# Nanobody substitutions against an archaeal DUF5655 domain-containing protein

Target sequence: MSKSLNDIYDKLINALYLKYKHIIKRVTSQYRGNRIIKVRIIFLDNSFLDIFWSSSGKYSLHWERRHIDNTLYRYDNAPHWKDIPTFPKHFHNGSEDNVTISNLPDNPFEAIMQFLDFIAHMLMKK

Starting nanobody, numbered sequentially: QVQLVESGGGLVQAGGSLRLSCAVSGRTSRIFTTGWFRQAPGKEREFVAGIYRVGGRTYVADSAKGRFTISRDNAKNSVYLQMDSLKPEDTALYYCAADRAVILNNIYDADDFDYWGQGTQVTVSS

Here is the predicted structure of the unmutated complex.
């Protein structure tokens, strides 16, 4: 089972190329030591997806669009929203204040691919 | 810390061939894109060709397509640019560059590349 972004990075890059290259400009990463702590996927419209996923399972998948249309979309499991039925997992749907349930898979690769499907669908509507 | 050393430049007549080499050393595990840029006097650096570490995918700029081939020897950590059918317009200082990013949209901006070699001169006489 994959525990870190390092373990899935090559698989992720191949999947991005095969399925999403038509909407993606480039992919960057940040390291702490030998460990990838952040992956940034930059889309052709200059929005971006920031991916954090710790070895303990803490994550944030944040699609940034505020510089384009003043929206953001983020899946995370920070324990701030106790009334959400999927606590600590939740979804910021269009704004910080619009918080809903999260059905994101716990597997990092599956979670990222699911959110990319959502992003790709949203970008196709434009 | 990554070091890039180019070799193989020189003077050649139009229609001729040269093979440039780029030896990549240091902490190469974080390098995902290696490529060649060139700069003619009074002009900005322009992308020539790039190669990805994973899968060996390549991209060659339109000005060199069909004439130049980029390849990689992973065991030697070296990248090669085979230049055939050379034209006087190909005269430039050729730089090897490396980046921790993966570029999916075929737009290679020199300002995004982290590491650069010293350059090797290619002069094509008419």

All structures and binding effects described here were computed, not measured.

Mutant 1. The nanobody received Arg53Lys in CDR2 and Val102Ile in CDR3. Arg53 had grazed target Asp10, while Val102 lay against target Ile13 and paired backbones with Val27. Predicted affinity fell. No reliable binding pose emerged, leaving the cost of these conservative substitutions unexplained.

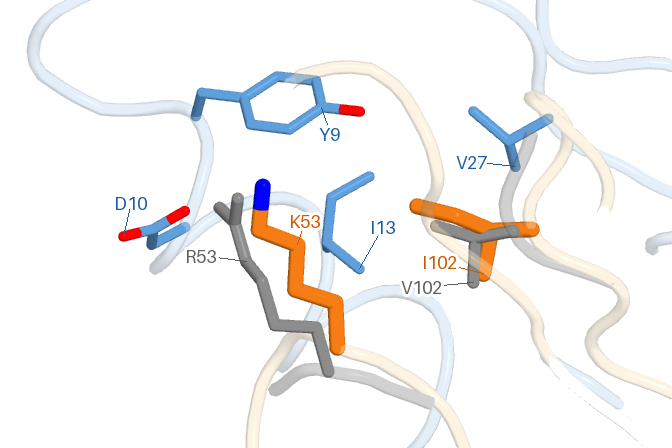
Val102Ile and Arg53Lys near target Asp10, Ile13 and Val27, with old side chains gray, new ones orange and target residues blue. Dashes in these pictures mark polar contacts in a single prediction; only those that persist from model to model count as bonds in the text.

Mutant 2. Leu104Tyr and Asn105Leu altered CDR3. Leu104 had contacted target Leu16, Tyr17 and Ile24 and hydrogen-bonded to the Lys25 backbone; Asn105 touched target Lys25 and Leu44. The pair was computed to be unfavorable. The pose was uncertain, but tyrosine may have been too bulky beside the target strand.

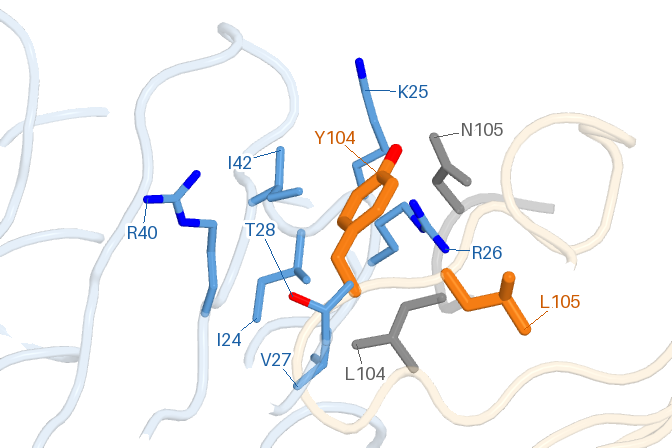
Leu104Tyr and Asn105Leu overlaid on the parent pose, near target Ile24, Lys25 and Val27.

Mutant 3. Gly55Leu in CDR2 accompanied Val102His and Asp112Glu. Gly55 had made no lasting contact, Val102 met target Ile13 and Val27, and Asp112 formed a salt bridge with target Arg26. Predicted affinity rose, and this became the parent sequence. Leu55 reached target Ile13 and Asn14, His102 added packing and a hydrogen bond with target Tyr9, and Glu112 kept the bridge. Broader coverage of the helix probably contributed.

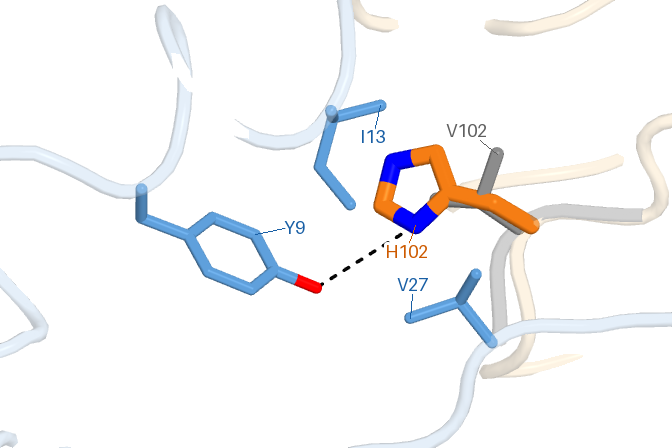
Val102His beside target Tyr9, Ile13 and Val27.

Mutant 4. Tyr52Ile and Leu104Arg replaced two residues touching target Tyr17; Leu104 also met target Leu16, Ile24 and Val27. Together they were predicted to weaken binding greatly. The complex could not be modelled reliably. Arginine plausibly suited this hydrophobic patch poorly, especially with target Lys21 and Lys25 nearby.

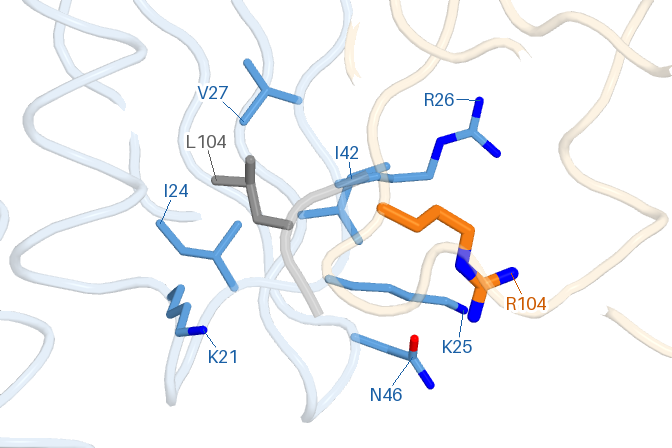
Leu104Arg overlaid on the parent pose, near target Lys21, Ile24 and Val27.

Mutant 5. Arg30Thr in CDR1 joined Ala101Leu and Asn105Arg. Arg30 had rested on target Tyr31 and hydrogen-bonded to Gly33 and Asn34, Ala101 skimmed target residues 26–28, and Asn105 touched target Leu44. Predicted affinity fell sharply, with no dependable pose. Lost hydrogen bonds, crowding of the strand or added positive charge near target Lys25 could each have mattered.

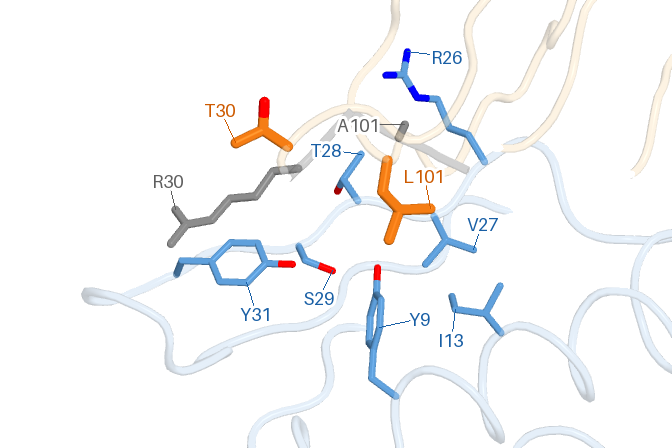
Ala101Leu and Arg30Thr overlaid on the parent pose, near target Arg26, Thr28 and Tyr31.

Mutant 6. Leu55Lys and Leu104Gly changed the leucine on target Ile13 and Asn14 and the one on target Leu16, Tyr17, Ile24 and Val27. This was expected to hurt badly. No convincing pose remained, perhaps because glycine removed hydrophobic packing and loosened the loop.

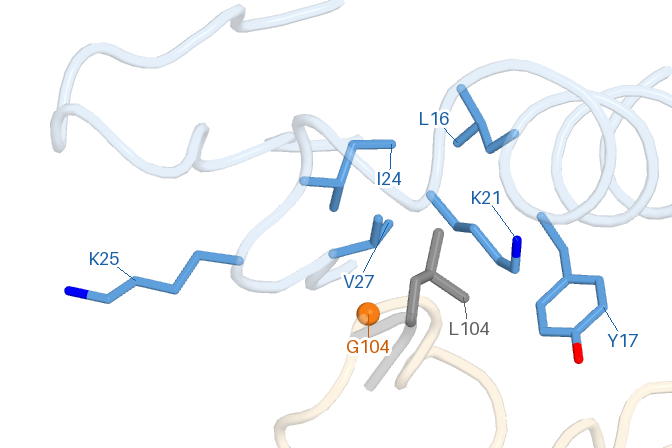
Leu104Gly near target Leu16, Tyr17, Ile24 and Val27.

Mutant 7. Ser29Phe, Phe32Asn, Arg57Ala and Asp99Ser spanned the three CDRs. Ser29 had lacked a stable contact, Phe32 brushed target Tyr9 and Tyr31, Arg57 lay on target Tyr17, and Asp99 formed a salt bridge with target Arg26. The set was computed to be favorable and entered the parent sequence. Phe29 settled against target Tyr31 and Asn34, Asn32 grazed Tyr9, and Ala57 still touched Tyr17. The new aromatic packing may have offset the bridge lost with Ser99.

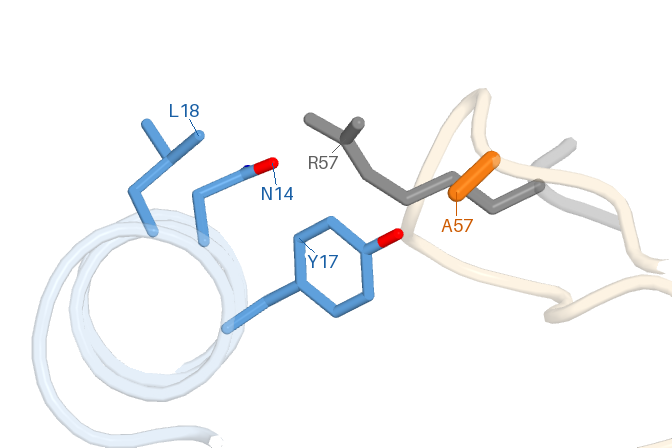
Arg57Ala near target Asn14, Tyr17 and Leu18.

Mutant 8. Tyr59Asp and Ala101Gln replaced a tyrosine that packed and hydrogen-bonded with target Tyr17 and an alanine resting on target Arg26. They were predicted to weaken binding. Gln101 hydrogen-bonded to the target's Ser29 backbone, and polar contacts appeared elsewhere. These apparently could not compensate for Asp59 leaving Tyr17, Phe29 losing its packing and Leu55 slipping off target Ile13.

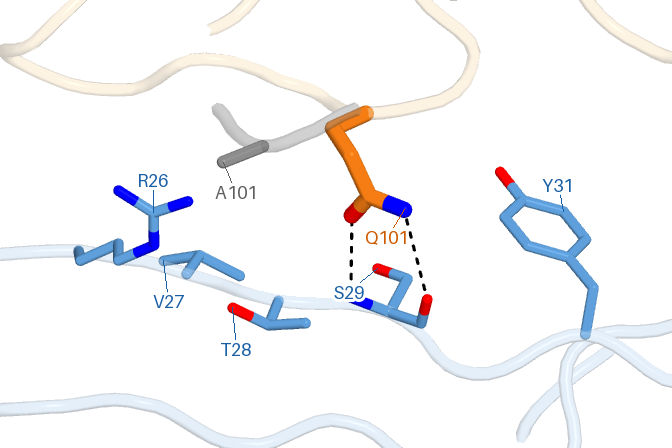
Ala101Gln beside target Arg26, Thr28 and Ser29.

Mutant 9. Ala57Met and Ala101Gly changed the alanines on target Tyr17 and Arg26, respectively. Predicted affinity fell steeply. Met57 still met Tyr17, but Gly101 only skimmed the strand, and Leu55 lost target Ile13 and Tyr17. Methionine may have displaced Leu55, or glycine may have made CDR3 too flexible.

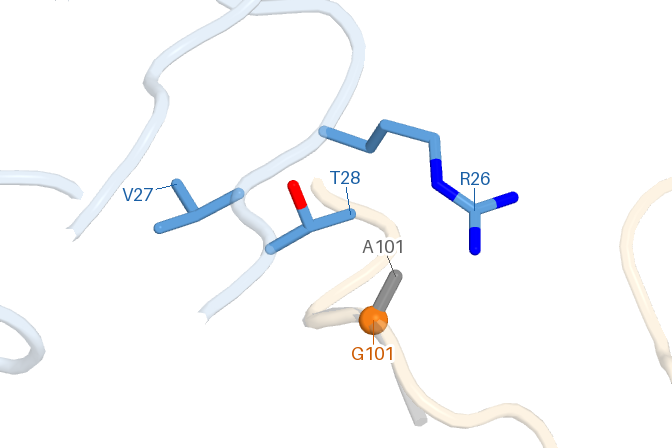
Ala101Gly beside target Arg26, Val27 and Thr28.

Mutant 10. Asn32His, Leu55Asp and His102Gln were combined. Asn32 had grazed target Tyr9, Leu55 covered target Ile13, Asn14 and Tyr17, and His102 engaged target Tyr9, Ile13 and Val27. The combination was computed to be highly unfavorable, and its pose was unresolved. Placing a charge on the helix's hydrophobic face and removing the histidine ring were both plausible costs.

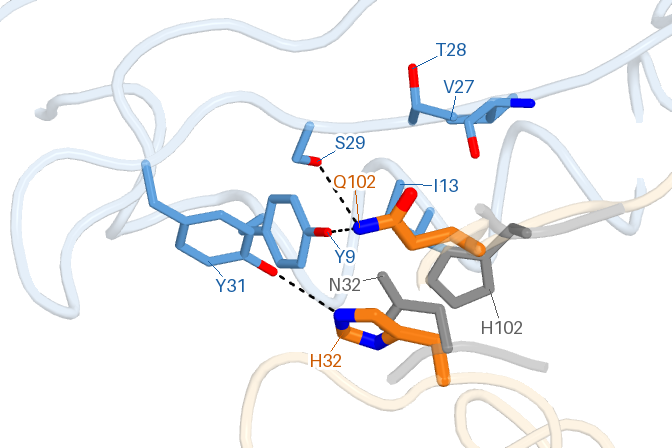
His102Gln and Asn32His near target Tyr9, Ile13 and Tyr31.

Mutant 11. Asn32Thr, Val54Ile and Ala101Leu altered residues that had brushed target Tyr9, contacted target Asp10 and Ile13, and rested on target Arg26, respectively. They were expected to hurt considerably. No trustworthy pose was found. Ala101Leu had also featured in mutant 5, suggesting limited room there without proving it.

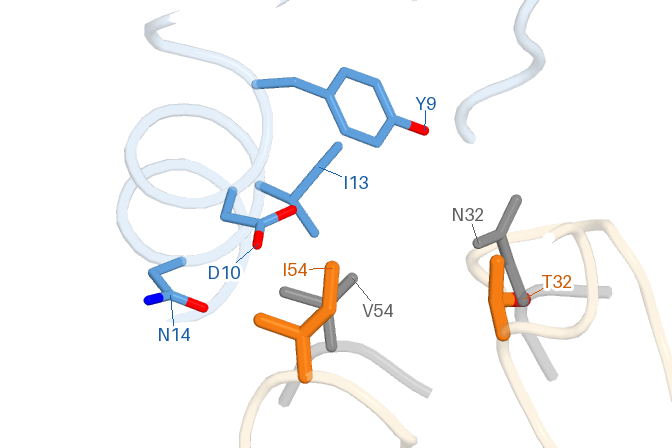
Val54Ile and Asn32Thr near target Tyr9, Asp10 and Ile13.

Mutant 12. Phe29Trp came with Arg53Tyr and Leu55His. Phe29 had lain on target Tyr31 and Asn34, Arg53 grazed target Tyr9, and Leu55 covered target Ile13, Asn14 and Tyr17. Predicted affinity fell. His55 hydrogen-bonded to Asn14 and touched target Tyr17 and Leu18, but neither Trp29 nor Tyr53 held a contact. Tyr59 also left Tyr17 and His102 stopped packing against Tyr9, so lost aromatic contacts probably outweighed the new bond.

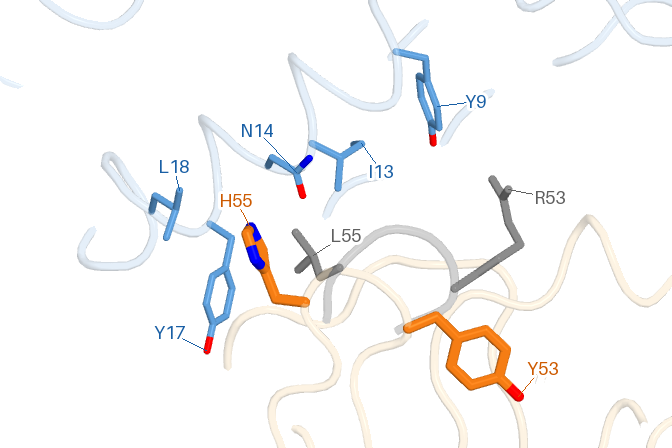
Leu55His and Arg53Tyr near target Tyr9, Asn14 and Tyr17.

Mutant 13. Val54Ala, Ala57Arg, Tyr59Asn and Leu104Ile were introduced. Val54 had touched target Asp10 and Ile13, Ala57 and Tyr59 met target Tyr17, and Leu104 contacted target Leu16, Ile24 and the Lys25 backbone. Binding was predicted to weaken markedly. Ile104 reached more target residues and Arg57 hydrogen-bonded to target Asn14, but Ala54 retained little contact, Asn59 none, and Phe29 came away. A thinner hold on the helix may have dominated.

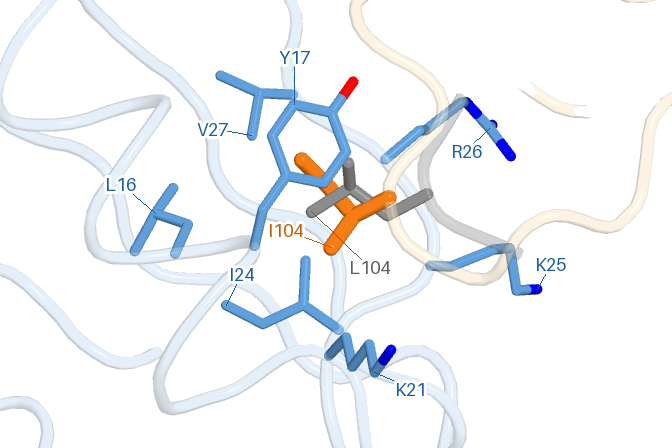
Leu104Ile among target Leu16, Tyr17, Ile24 and Val27.

Mutant 14. Leu55Gly, Leu104Val, Asn105Phe and Ala110Glu were made together. Leu55 had covered the target helix, Leu104 touched target Leu16 and Ile24, Asn105 hydrogen-bonded to the backbone of target Lys21, Ile24 and Lys25, and Ala110 had no regular partner. Predicted affinity fell heavily, leaving no credible pose. Shortening both leucines probably sacrificed packing, and phenylalanine could not supply side-chain hydrogen bonds.

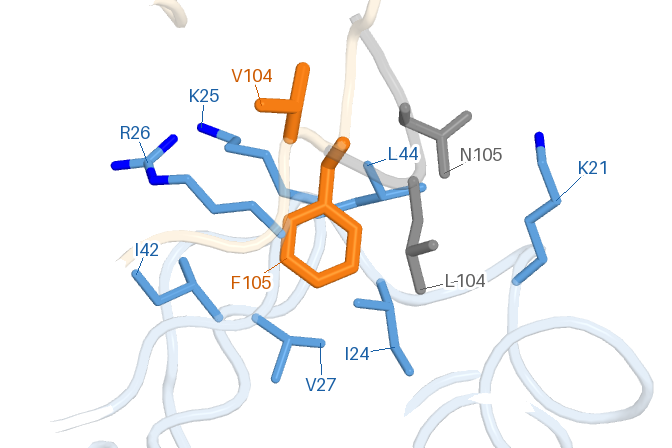
Asn105Phe and Leu104Val overlaid on the parent pose, near target Ile24, Lys25 and Leu44.

Mutant 15. Arg100Leu and Asn105Glu changed CDR3. Arg100 had made no sustained contact, whereas Asn105 bonded to the target backbone at Lys21, Ile24 and Lys25 and touched Leu44. The pair was predicted to strengthen binding greatly and joined the parent sequence. Leu100 made no steady contact either; Glu105 kept the Lys25 backbone bond and lay against Lys25 and Leu44. CDR2 contacts shifted, with Tyr52 gaining target Lys21 and Val54 trading target Asp10 for Asn14 and Tyr17. Both substitutions lowered the loop's net charge, which may have suited this basic surface, although neither formed a salt bridge.

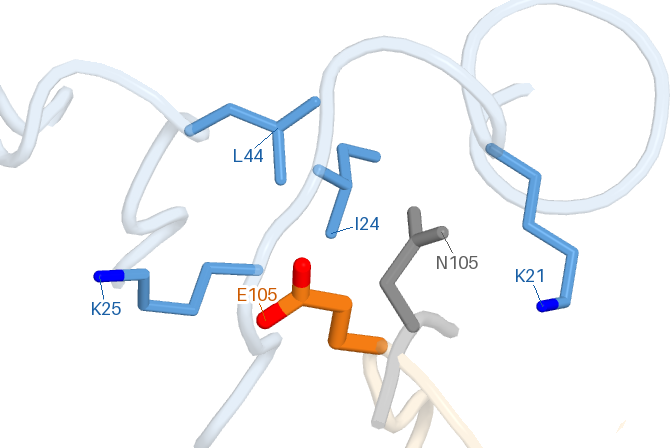
Asn105Glu near target Lys21, Ile24, Lys25 and Leu44.

Mutant 16. Phe29Tyr, Tyr52Val, Ala101Pro and Asp114Tyr were combined. Phe29 had touched target Tyr31 and Asn34, Tyr52 lay on target Tyr17 and Lys21, and Ala101 and Asp114 met target Arg26, the latter through a salt bridge. The set was computed to be strongly unfavorable, with no clear pose. Losing the bridge and the Tyr52 ring, or distorting CDR3 with proline, could account for this.

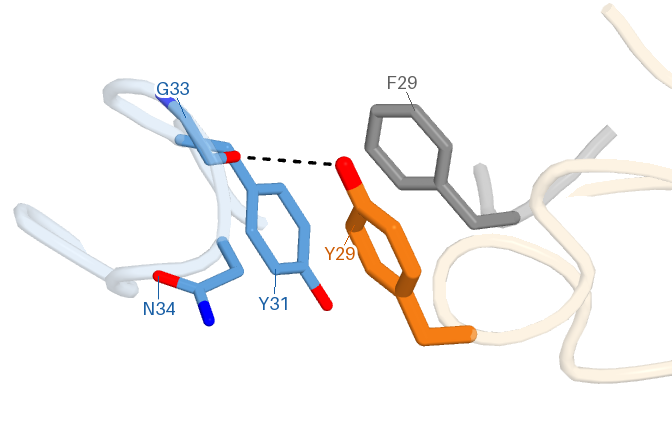
Phe29Tyr near target Tyr31, Gly33 and Asn34.

The best design was mutant 15, which carried the substitutions of mutants 3 and 7 as well as its own. Its interface was modelled confidently, and its predicted binding was far stronger than that of the starting nanobody.

Final sequence: QVQLVESGGGLVQAGGSLRLSCAVSGRTFRINTTGWFRQAPGKEREFVAGIYRVLGATYVADSAKGRFTISRDNAKNSVYLQMDSLKPEDTALYYCAASLAHILENIYDADEFDYWGQGTQVTVSS

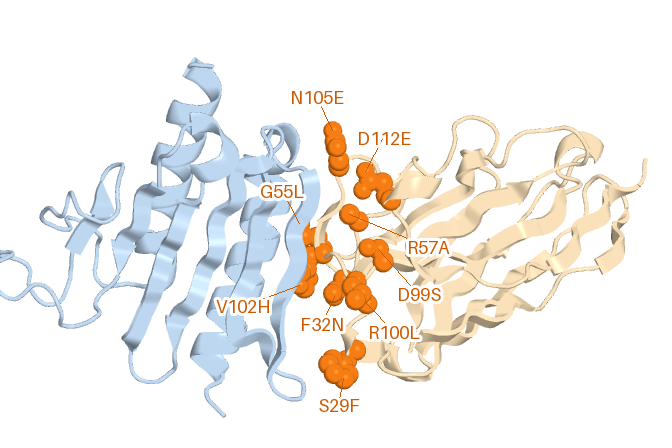
The final complex, with the target pale blue, the nanobody pale orange and side chains differing from the start as orange spheres.

No substitution was tested alone, so individual preferences remained inferences. On the target helix, the predictions favored hydrophobic and aromatic cover around Tyr17, from nanobody Tyr52, Val54, Leu55, Ala57 and the hydrogen-bonding Tyr59. In CDR1 they favored Phe29 and Arg30 against target Tyr31.

Along the target strand, they favored backbone pairing with Val27 and Lys25, supplied by nanobody His102, Ile103 and Glu105. In the final model, Ile103 occupied the hydrophobic patch at target Leu16, Tyr17 and Val27 that Leu104 had touched earlier, though every mutant replacing Leu104 had fared worse. Target Arg26 was best served by a small Ala101, a hydrogen bond from Ser99 and acidic partners at 112 and 114.

The predictions argued against replacing nanobody Ala101, removing the rings at 52 or 59, putting charge at 55, or adding arginine at 104 or 105. Extra hydrogen bonds tended not to compensate for lost packing.